Minibinder design against adenine phosphoribosyltransferase

Target, adenine phosphoribosyltransferase: MSSDKEDIEFLKGCLKSYPDFPNKGILFQDIFSLLSQPEAFGKLKKLLVSRAKTVAPQIDVVVGLDSRGFLFGPIIALELGIPFLPVRKKGKLPGKVFTESYQLEYGEDILEMQDGVIKEGQKALIVDDLIATGGTMEAACKLVQRAGGSVSCCLVVIELTELRGREKLVAPVEYLMQY

Starting binder: SRETAQRILQSARQYVAYPAQQSDLDPETAERIMQEHLDRLRAVADADLSDEEALRRFRAIVDGAEHLLRP

This is the structural model for those sequences.
Amino acid sequence: MSSDKEDIEFLKGCLKSYPDFPNKGILFQDIFSLLSQPEAFGKLKKLLVSRAKTVAPQIDVVVGLDSRGFLFGPIIALELGIPFLPVRKKGKLPGKVFTESYQLEYGEDILEMQDGVIKEGQKALIVDDLIATGGTMEAACKLVQRAGGSVSCCLVVIELTELRGREKLVAPVEYLMQY
Amino acid sequence: SRETAQRILQSARQYVAYPAQQSDLDPETAERIMQEHLDRLRAVADADLSDEEALRRFRAIVDGAEHLLRP
């Protein structure tokens, strides 16, 4: 029976890296390589679901960030038997939405989340593939709060620690791998 | 410090490249935007800034790249 530590090491070994892609001097980590290897994908699913159950056992909704949170968020939601709710850029979601502005050096980005899924007092798990600066994750946290919910945890496959994104978030960050 | 800035630069470059690969912009536009932001990251690393100011600028550049490139 493999441990979580052994499974994470297996995933690290399966994660394909491409030097000098897309530009010279970059070592590109290809998250899709985990999905294309069925044994790695199975372990990835097991770990994400287990982490969601362990760190936030009373989660009412999974919230996923466009587009890469859509790779993992629905899987977790299905395994837990709870709804999945997307967060997308302004104009991409139908119906009544909550909005949140995220300030950039170029102006602002606006993220949206549909009304009517999160009820007052409910707890959300926010999912993405990777966190770096934490900016889009922070906006997702605020959208959940506007809906009357609270964020139990932000769950990612990869955390890039040098940009210290977790420091701005109202909820803990859980990860499988750090770089 | 320059050592700290170079370490953060490597991480920041990856997160500029990552959304560029996922972009729904035409490839030439996505590459141009990516390269402009990579050049700005290098300029921050070369500017001999305090660690706090360098990190602040790295984060701002990465956030901007994500905004322009992420679907």
């Amino acid at each position: 029976m493999s441990s979580d530590k052994e499974d994470i090491e297996f995933l690290k070994g399966c994660l394909k890296s491409y030097p000098d892609f897309p530009n010279k001097g970059i070592l590109f980590q290809d998250i899709f390589s985990l999905l294309s290897q069925p044994e790695a994908f199975g372990k990835l699913k097991k770990l994400l679901v287990s982490r969601a159950k362990t760190v936030a056992p009373q989660i009412d909704v999974v919230v996923g960030l466009d587009s890469r949170g859509f790779l993992f968020g629905p899987i977790i939601a299905l395994e837990l038997g709870i709804p999945f709710l997307p967060v997308r850029k302004k104009g991409k979601l139908p119906g009544k939405v909550f909005t949140e502005s995220y300030q950039l050096e170029y102006g602002e980005d606006i993220l949206e989340m549909q009304d009517g899924v999160i009820k007052e007092g409910q707890k959300a798990l926010i999912v993405d593939d990777l966190i770096a600066t934490g900016g889009t994750m922070e906006a997702a946290c605020k959208l959940v709060q506007r809906a009357g919910g609270s964020v139990s945890c932000c769950l990612v496959v990869i955390e890039l620690t040098e940009l210290r994104g977790r420091e701005k978030l109202v909820a803990p960050v859980e990860y499988l791998m750090q770089y | 410090s320059r050592e700290t800035a170079q370490r953060i630069l490597q991480s920041a470059r990856q997160y500029v490249a990552y959304p560029a690969q996922q972009s729904d912009l035409d490839p030439e536009t996505a590459e141009r935007i990516m390269q402009e932001h990579l050049d700005r990251l290098r300029a921050v690393a070369d500017a001999d800034l305090s660690d706090e100011e360098a990190l602040r600028r790295f984060r701002a550049i990465v956030d901007g790249a994500e905004h322009l490139l992420r679907p």

All structures and binding outcomes here were predicted by computation, not measured in an assay.

Trial 1. When E66Y was introduced, the predicted complex was weaker than with the starting binder. In binder helix 3, Glu66 had grazed the target's Arg68, Lys89 and Thr136, whereas tyrosine only brushed Lys89. Losing a negative charge near two basic residues may explain the drop. The swap was discarded.

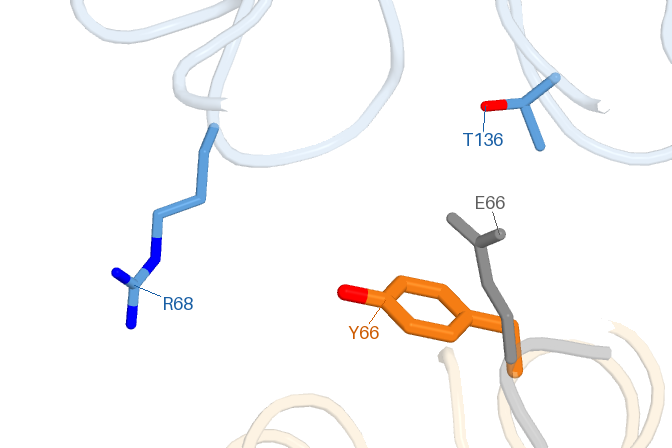
E66Y beside target Arg68 and Thr136, with the old side chain gray, the new one orange and target residues blue. Each close-up shows one of several predicted models, with close polar atoms joined by dashes; the text follows the consensus of the predictions, so the two can differ.

Trial 2. Mutant A17E/Y18R/H67F/R70V had greatly diminished predicted binding and was dropped. Binder Ala17 had rested against target Pro22 and Ile26, while Tyr18, His67 and Arg70 had made polar contacts with target Asp129, Asp109 and Asp128, respectively. The variant could not be placed reliably, so its contacts were unknown.

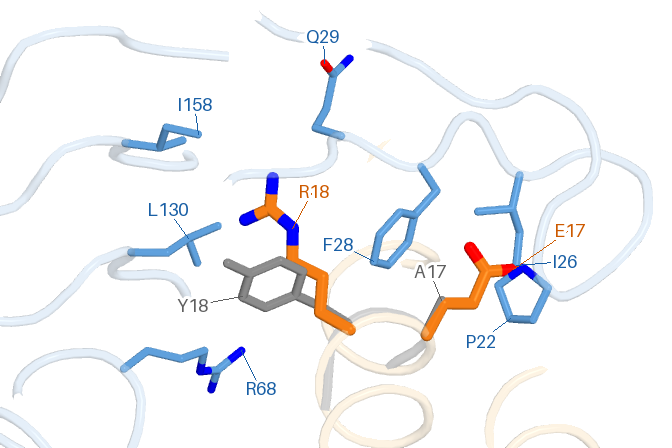
Y18R and A17E laid onto the earlier pose, near target Pro22, Ile26, Phe28 and Arg68.

Trial 3. Edited by P71Q, the binder was expected to bind less strongly, so proline stayed. This last binder residue had skimmed target Asp66, Ser67, Lys89 and Lys92, and glutamine skimmed only the lysines. Such faint contacts did not clearly explain the loss.

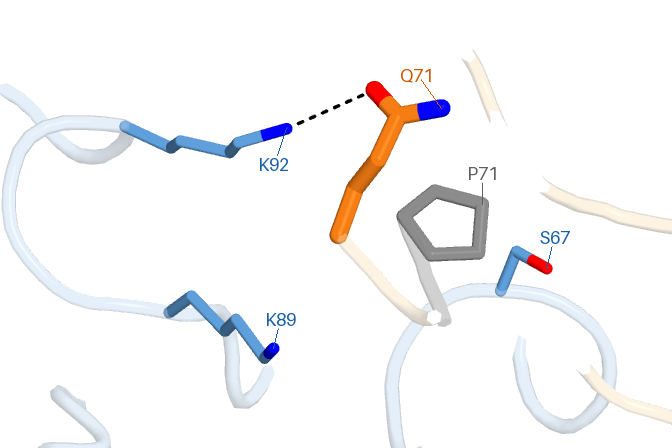
P71Q near target Ser67, Lys89 and Lys92.

Trial 4. Checked in silico, S11H looked like a wash and was not kept. Serine and histidine both lay against target Glu162 from helix 1, so the larger ring apparently added little. Binder Arg13 also gained contact with target Ile26.

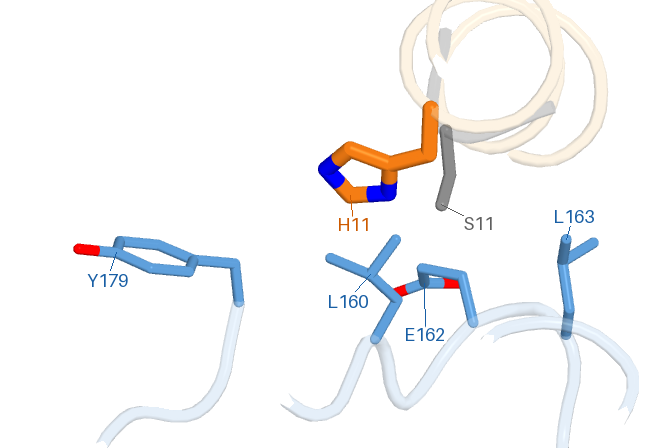
S11H with target Leu160, Glu162, Leu163 and Tyr179.

Trial 5. With R13F/M34N/D63W/H67E introduced, the modelled complex was far weaker, lacked a dependable pose and was set aside. Binder Arg13 had been peripheral, Met34 had touched target Pro22, and Asp63 and His67 had hydrogen-bonded to target Thr133 and Asp109, respectively. Crowding by tryptophan or repulsion between glutamate and Asp109 was plausible, but neither was tested alone.

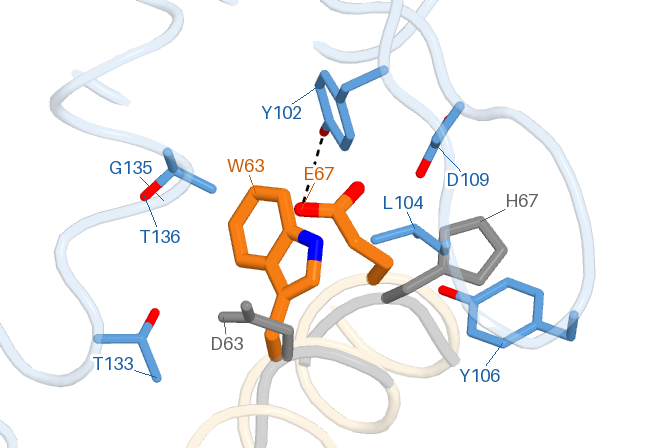
H67E and D63W among target Tyr102, Leu104, Asp109 and Thr133.

Trial 6. Mutant R13M showed enhanced predicted binding and became the best design so far. In helix 1, arginine had only grazed the target loop from Lys24 to Ile26, whereas methionine settled against Gly25 and Ile26. A flexible, uncharged side chain probably suited this nonpolar patch next to a lysine.

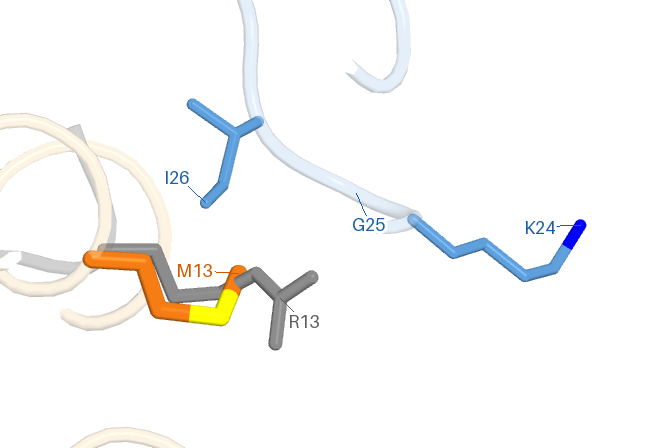
R13M beside target Lys24, Gly25 and Ile26.

Trial 7. Edited further by L55T, the R13M binder was predicted to bind less strongly, and leucine was retained. From helix 3, Leu55 had packed against target Leu163 and Arg164, but threonine merely brushed Glu162. The shorter, more polar side chain probably gave up more than was recovered elsewhere, such as between binder Arg59 and target Leu163.

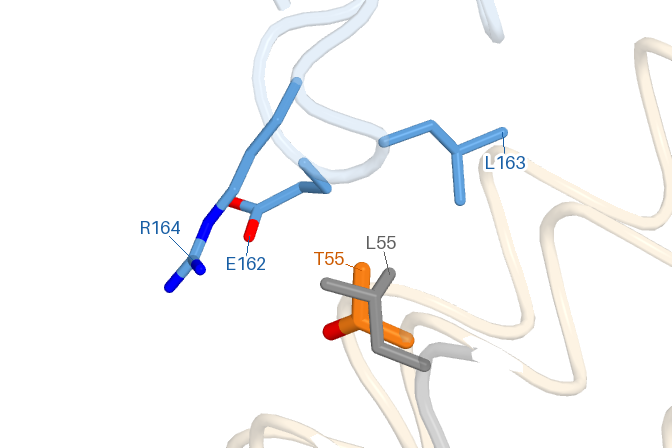
L55T near target Glu162, Leu163 and Arg164.

Trial 8. Checked in silico, M13G looked like a downgrade, so Met13 stayed. Glycine lost the packing against target Gly25 and scarcely reached Ile26, and several other helix 1 contacts shifted. The missing nonpolar side chain was a likely cause, perhaps along with glycine's tendency to loosen helices.

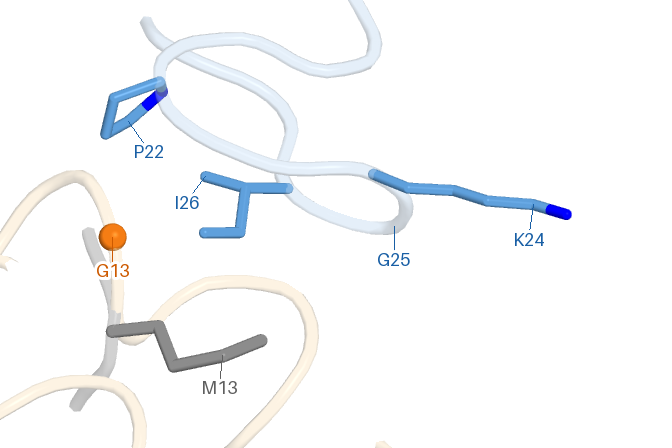
M13G with target Pro22, Lys24, Gly25 and Ile26.

Trial 9. When P71Q was introduced into the R13M design, the predicted complex was weaker, and the swap was again rejected. Glutamine kept light contact with target Lys89 and Lys92 but not Asp66. The contacts explained little, though proline's rigidity may have steadied the binder's tail.

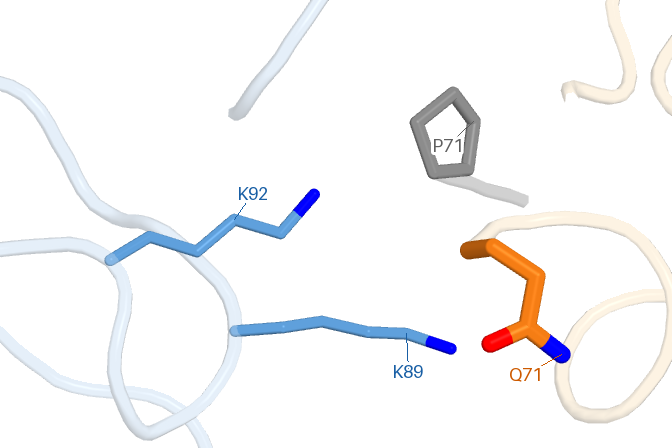
P71Q beside target Lys89 and Lys92.

Trial 10. For mutant A17E/Y18F/Q21E/L55Y, computed binding was sharply diminished, and no trustworthy pose emerged. Binder Ala17 and Gln21 had faced target Phe21, Pro22, Ile26 and Phe28, probably a poor setting for two acids. The swaps also removed the Tyr18 hydroxyl, a partner of target Arg68 and Asp129, and enlarged the residue facing target Leu163. None was kept.

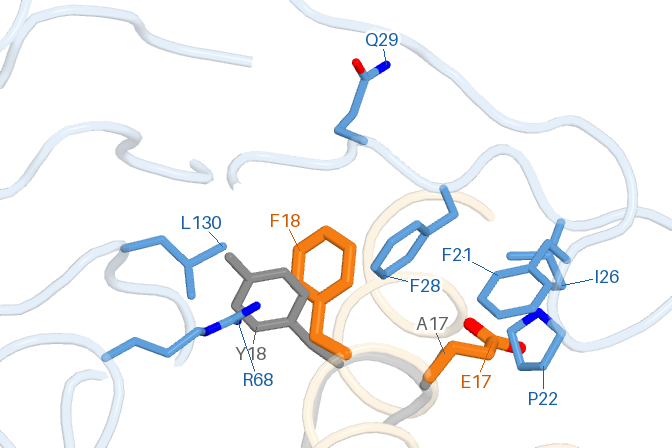
Y18F and A17E near target Pro22, Ile26, Phe28 and Arg68.

Trial 11. Carrying R7A/Y15N/R42A/A60Q, the binder was expected to bind much less strongly and was abandoned. Ala7 lost the salt bridge to target Glu162, and Ala42 the hydrogen bonds to target Asn23 and Lys24. Asn15 still met target Ala132 but not Leu130 or Leu160, while binder position 60 remained marginal. The polar and hydrophobic losses probably added up.

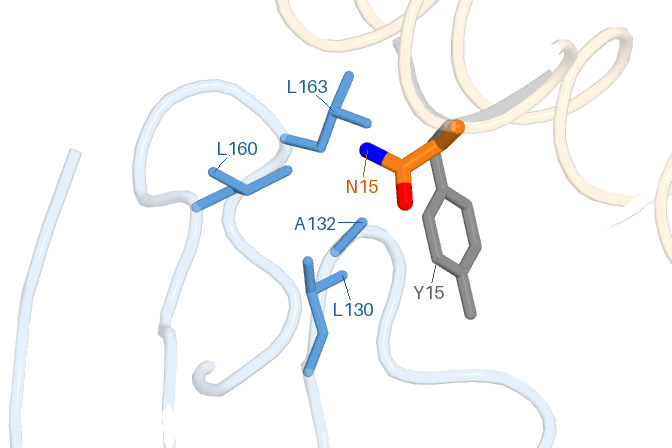
Y15N among target Leu130, Ala132, Leu160 and Leu163.

Trial 12. In silico, Q22E looked about level with the best design so far and was not adopted. Binder Gln22 had leaned on target Arg68; glutamate formed a salt bridge with it and a hydrogen bond to Ser67. However, binder Tyr18 traded its hydrogen bonds to target Arg68 and Asp129 for one to the Gln29 backbone, possibly cancelling the gain.

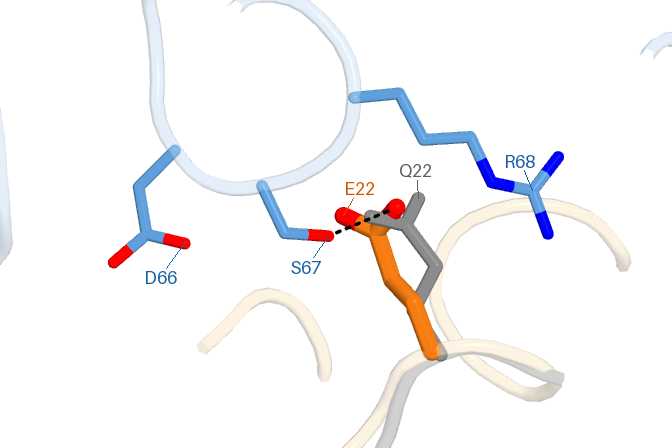
Q22E beside target Asp66, Ser67 and Arg68.

Trial 13. When R70Y was introduced, the predicted complex was about as tight as before, and arginine stayed. In the binder's tail, tyrosine gave up the salt bridge to target Asp128 and the hydrogen bond to Thr136, but still hydrogen-bonded with Asp66 and, through its backbone, Lys89. The salt bridge therefore seemed dispensable.

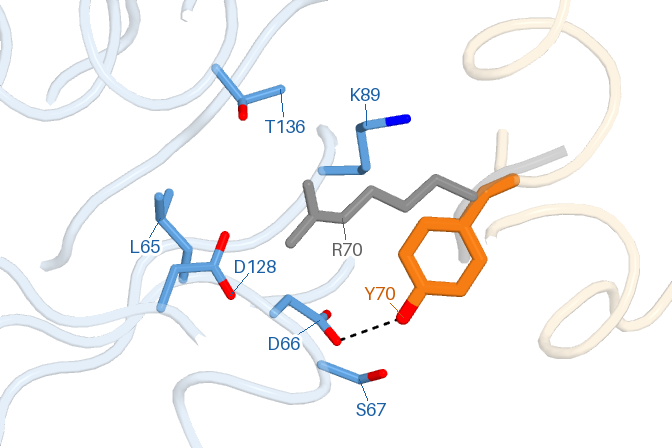
R70Y with target Asp66, Lys89, Asp128 and Thr136.

Trial 14. Mutant Q22H had enhanced computed binding, and the swap joined R13M in the best design so far. At the end of helix 1, histidine kept the contact with target Arg68 and also reached Phe32. Its ring probably suited that aromatic neighbour, which neither glutamine nor glutamate had engaged. Among other shifts, binder Gln14 gained a hydrogen bond to the backbone of target Leu27.

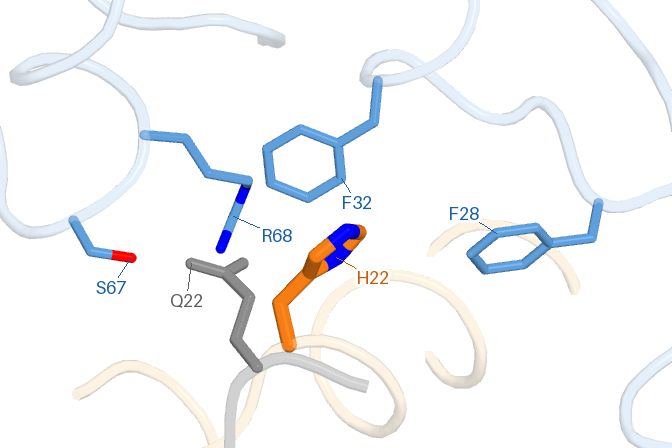
Q22H near target Phe28, Phe32, Ser67 and Arg68.

Trial 15. Edited by Y18F/D24N/L55R/R70T, the binder was predicted to bind far less strongly and was discarded. Phe18 stayed against target Phe28 and Arg68 but lost Leu130 and the hydrogen bond to Asp129. Asn24 and Thr70 forfeited salt bridges to target Lys92 and Asp128, respectively. Arg55 gained one with target Glu162 but sat near the like-charged Arg164. No single swap could be blamed.

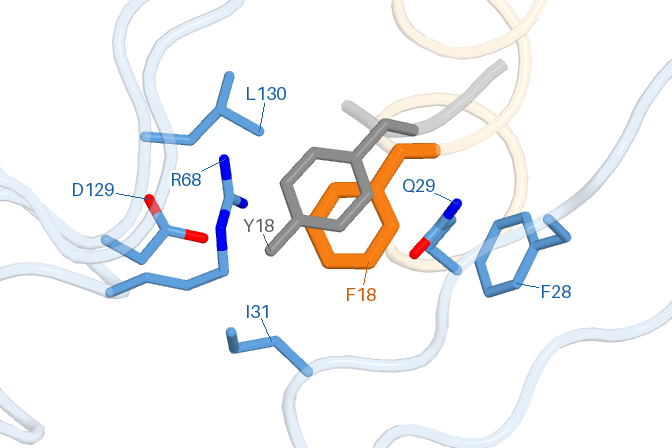
Y18F among target Phe28, Arg68, Asp129 and Leu130.

Trial 16. Checked in silico, R7H/M13W/Y18Q/R59S looked like a large downgrade and was dropped. Binder His7 held target Glu162 by a hydrogen bond instead of a salt bridge, and Trp13 covered target Gly25 and Ile26. Gln18 lost target Arg68, Asp129 and Leu130, while Ser59 lost hydrogen bonds to the backbone of target Leu163 and Arg164. The shortened side chains plausibly shared responsibility.

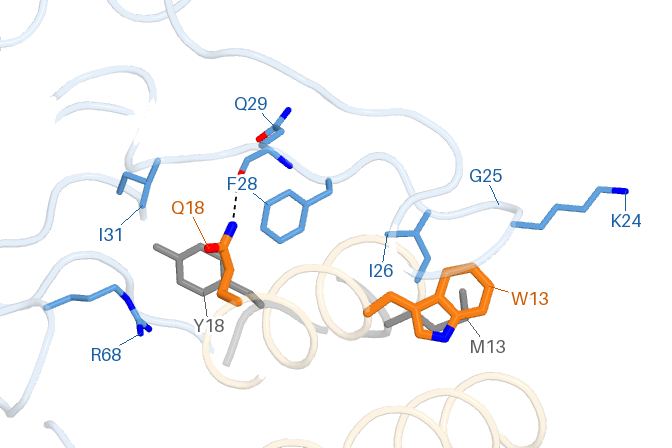
Y18Q and M13W with target Gly25, Ile26, Phe28 and Gln29.

Trial 17. When S11A/A17G/Q21V/G64N was introduced, the modelled complex was tighter, and all four swaps were kept. Binder Ala11 still met target Glu162, while Gly17 only grazed target Pro22 and Ile26. Val21 took over glutamine's contacts with target Phe21, Pro22 and Phe28, plausibly a better hydrophobic match. Where glycine had made only faint contacts, Asn64 hydrogen-bonded to the backbone of target Glu105. The individual contributions could not be separated.

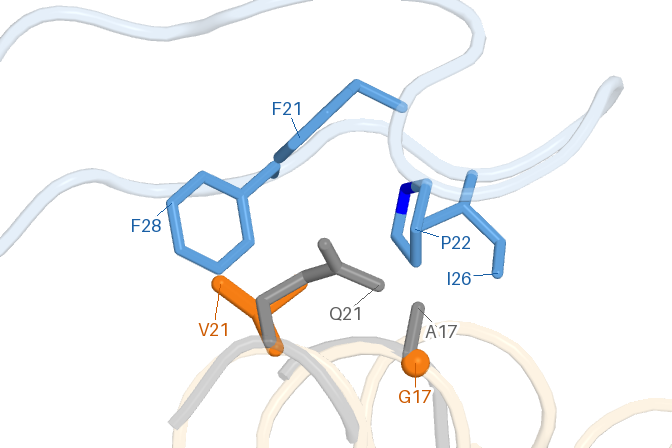
Q21V and A17G beside target Phe21, Pro22, Ile26 and Phe28.

The best design overall carried S11A/R13M/A17G/Q21V/Q22H/G64N and was predicted to bind far better than the starting binder, with a confidently modelled interface.

Final binder: SRETAQRILQAAMQYVGYPAVHSDLDPETAERIMQEHLDRLRAVADADLSDEEALRRFRAIVDNAEHLLRP

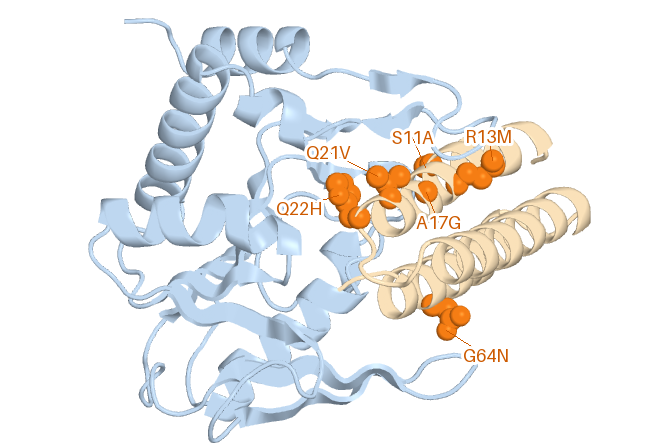
The final complex, with the target pale blue, the binder pale orange and side chains that differ from the start as orange spheres.

For this target, the predictions favored nonpolar and aromatic side chains along binder helix 1. Single swaps supported methionine at 13, against target Gly25 and Ile26, and histidine at 22, against target Phe32 and Arg68. Combined swaps pointed less directly to valine at 21 among the target's phenylalanines, tyrosine at 15 against target Leu130 and Leu160, and tyrosine at 18 spanning target Phe28, Arg68 and Asp129.

In helix 3 and the tail, they favored leucine at 55 beside target Leu163, glutamate at 66 and proline at 71. The final model also retained polar links from binder Arg7, Arg59, Asp63 and His67 to target Glu162, the Leu163 and Arg164 backbone, Thr133 and Asp109, respectively, though none was tested alone. Binder position 11 tolerated histidine, and 70 tolerated tyrosine.

The predictions argued against trimming the hydrophobic side chains at 13 or 55, and against changing several anchoring residues together, as in every variant that replaced Tyr18. Salt bridges alone were a poor guide, since neither adding one at 22 nor removing one at 70 appreciably changed predicted binding.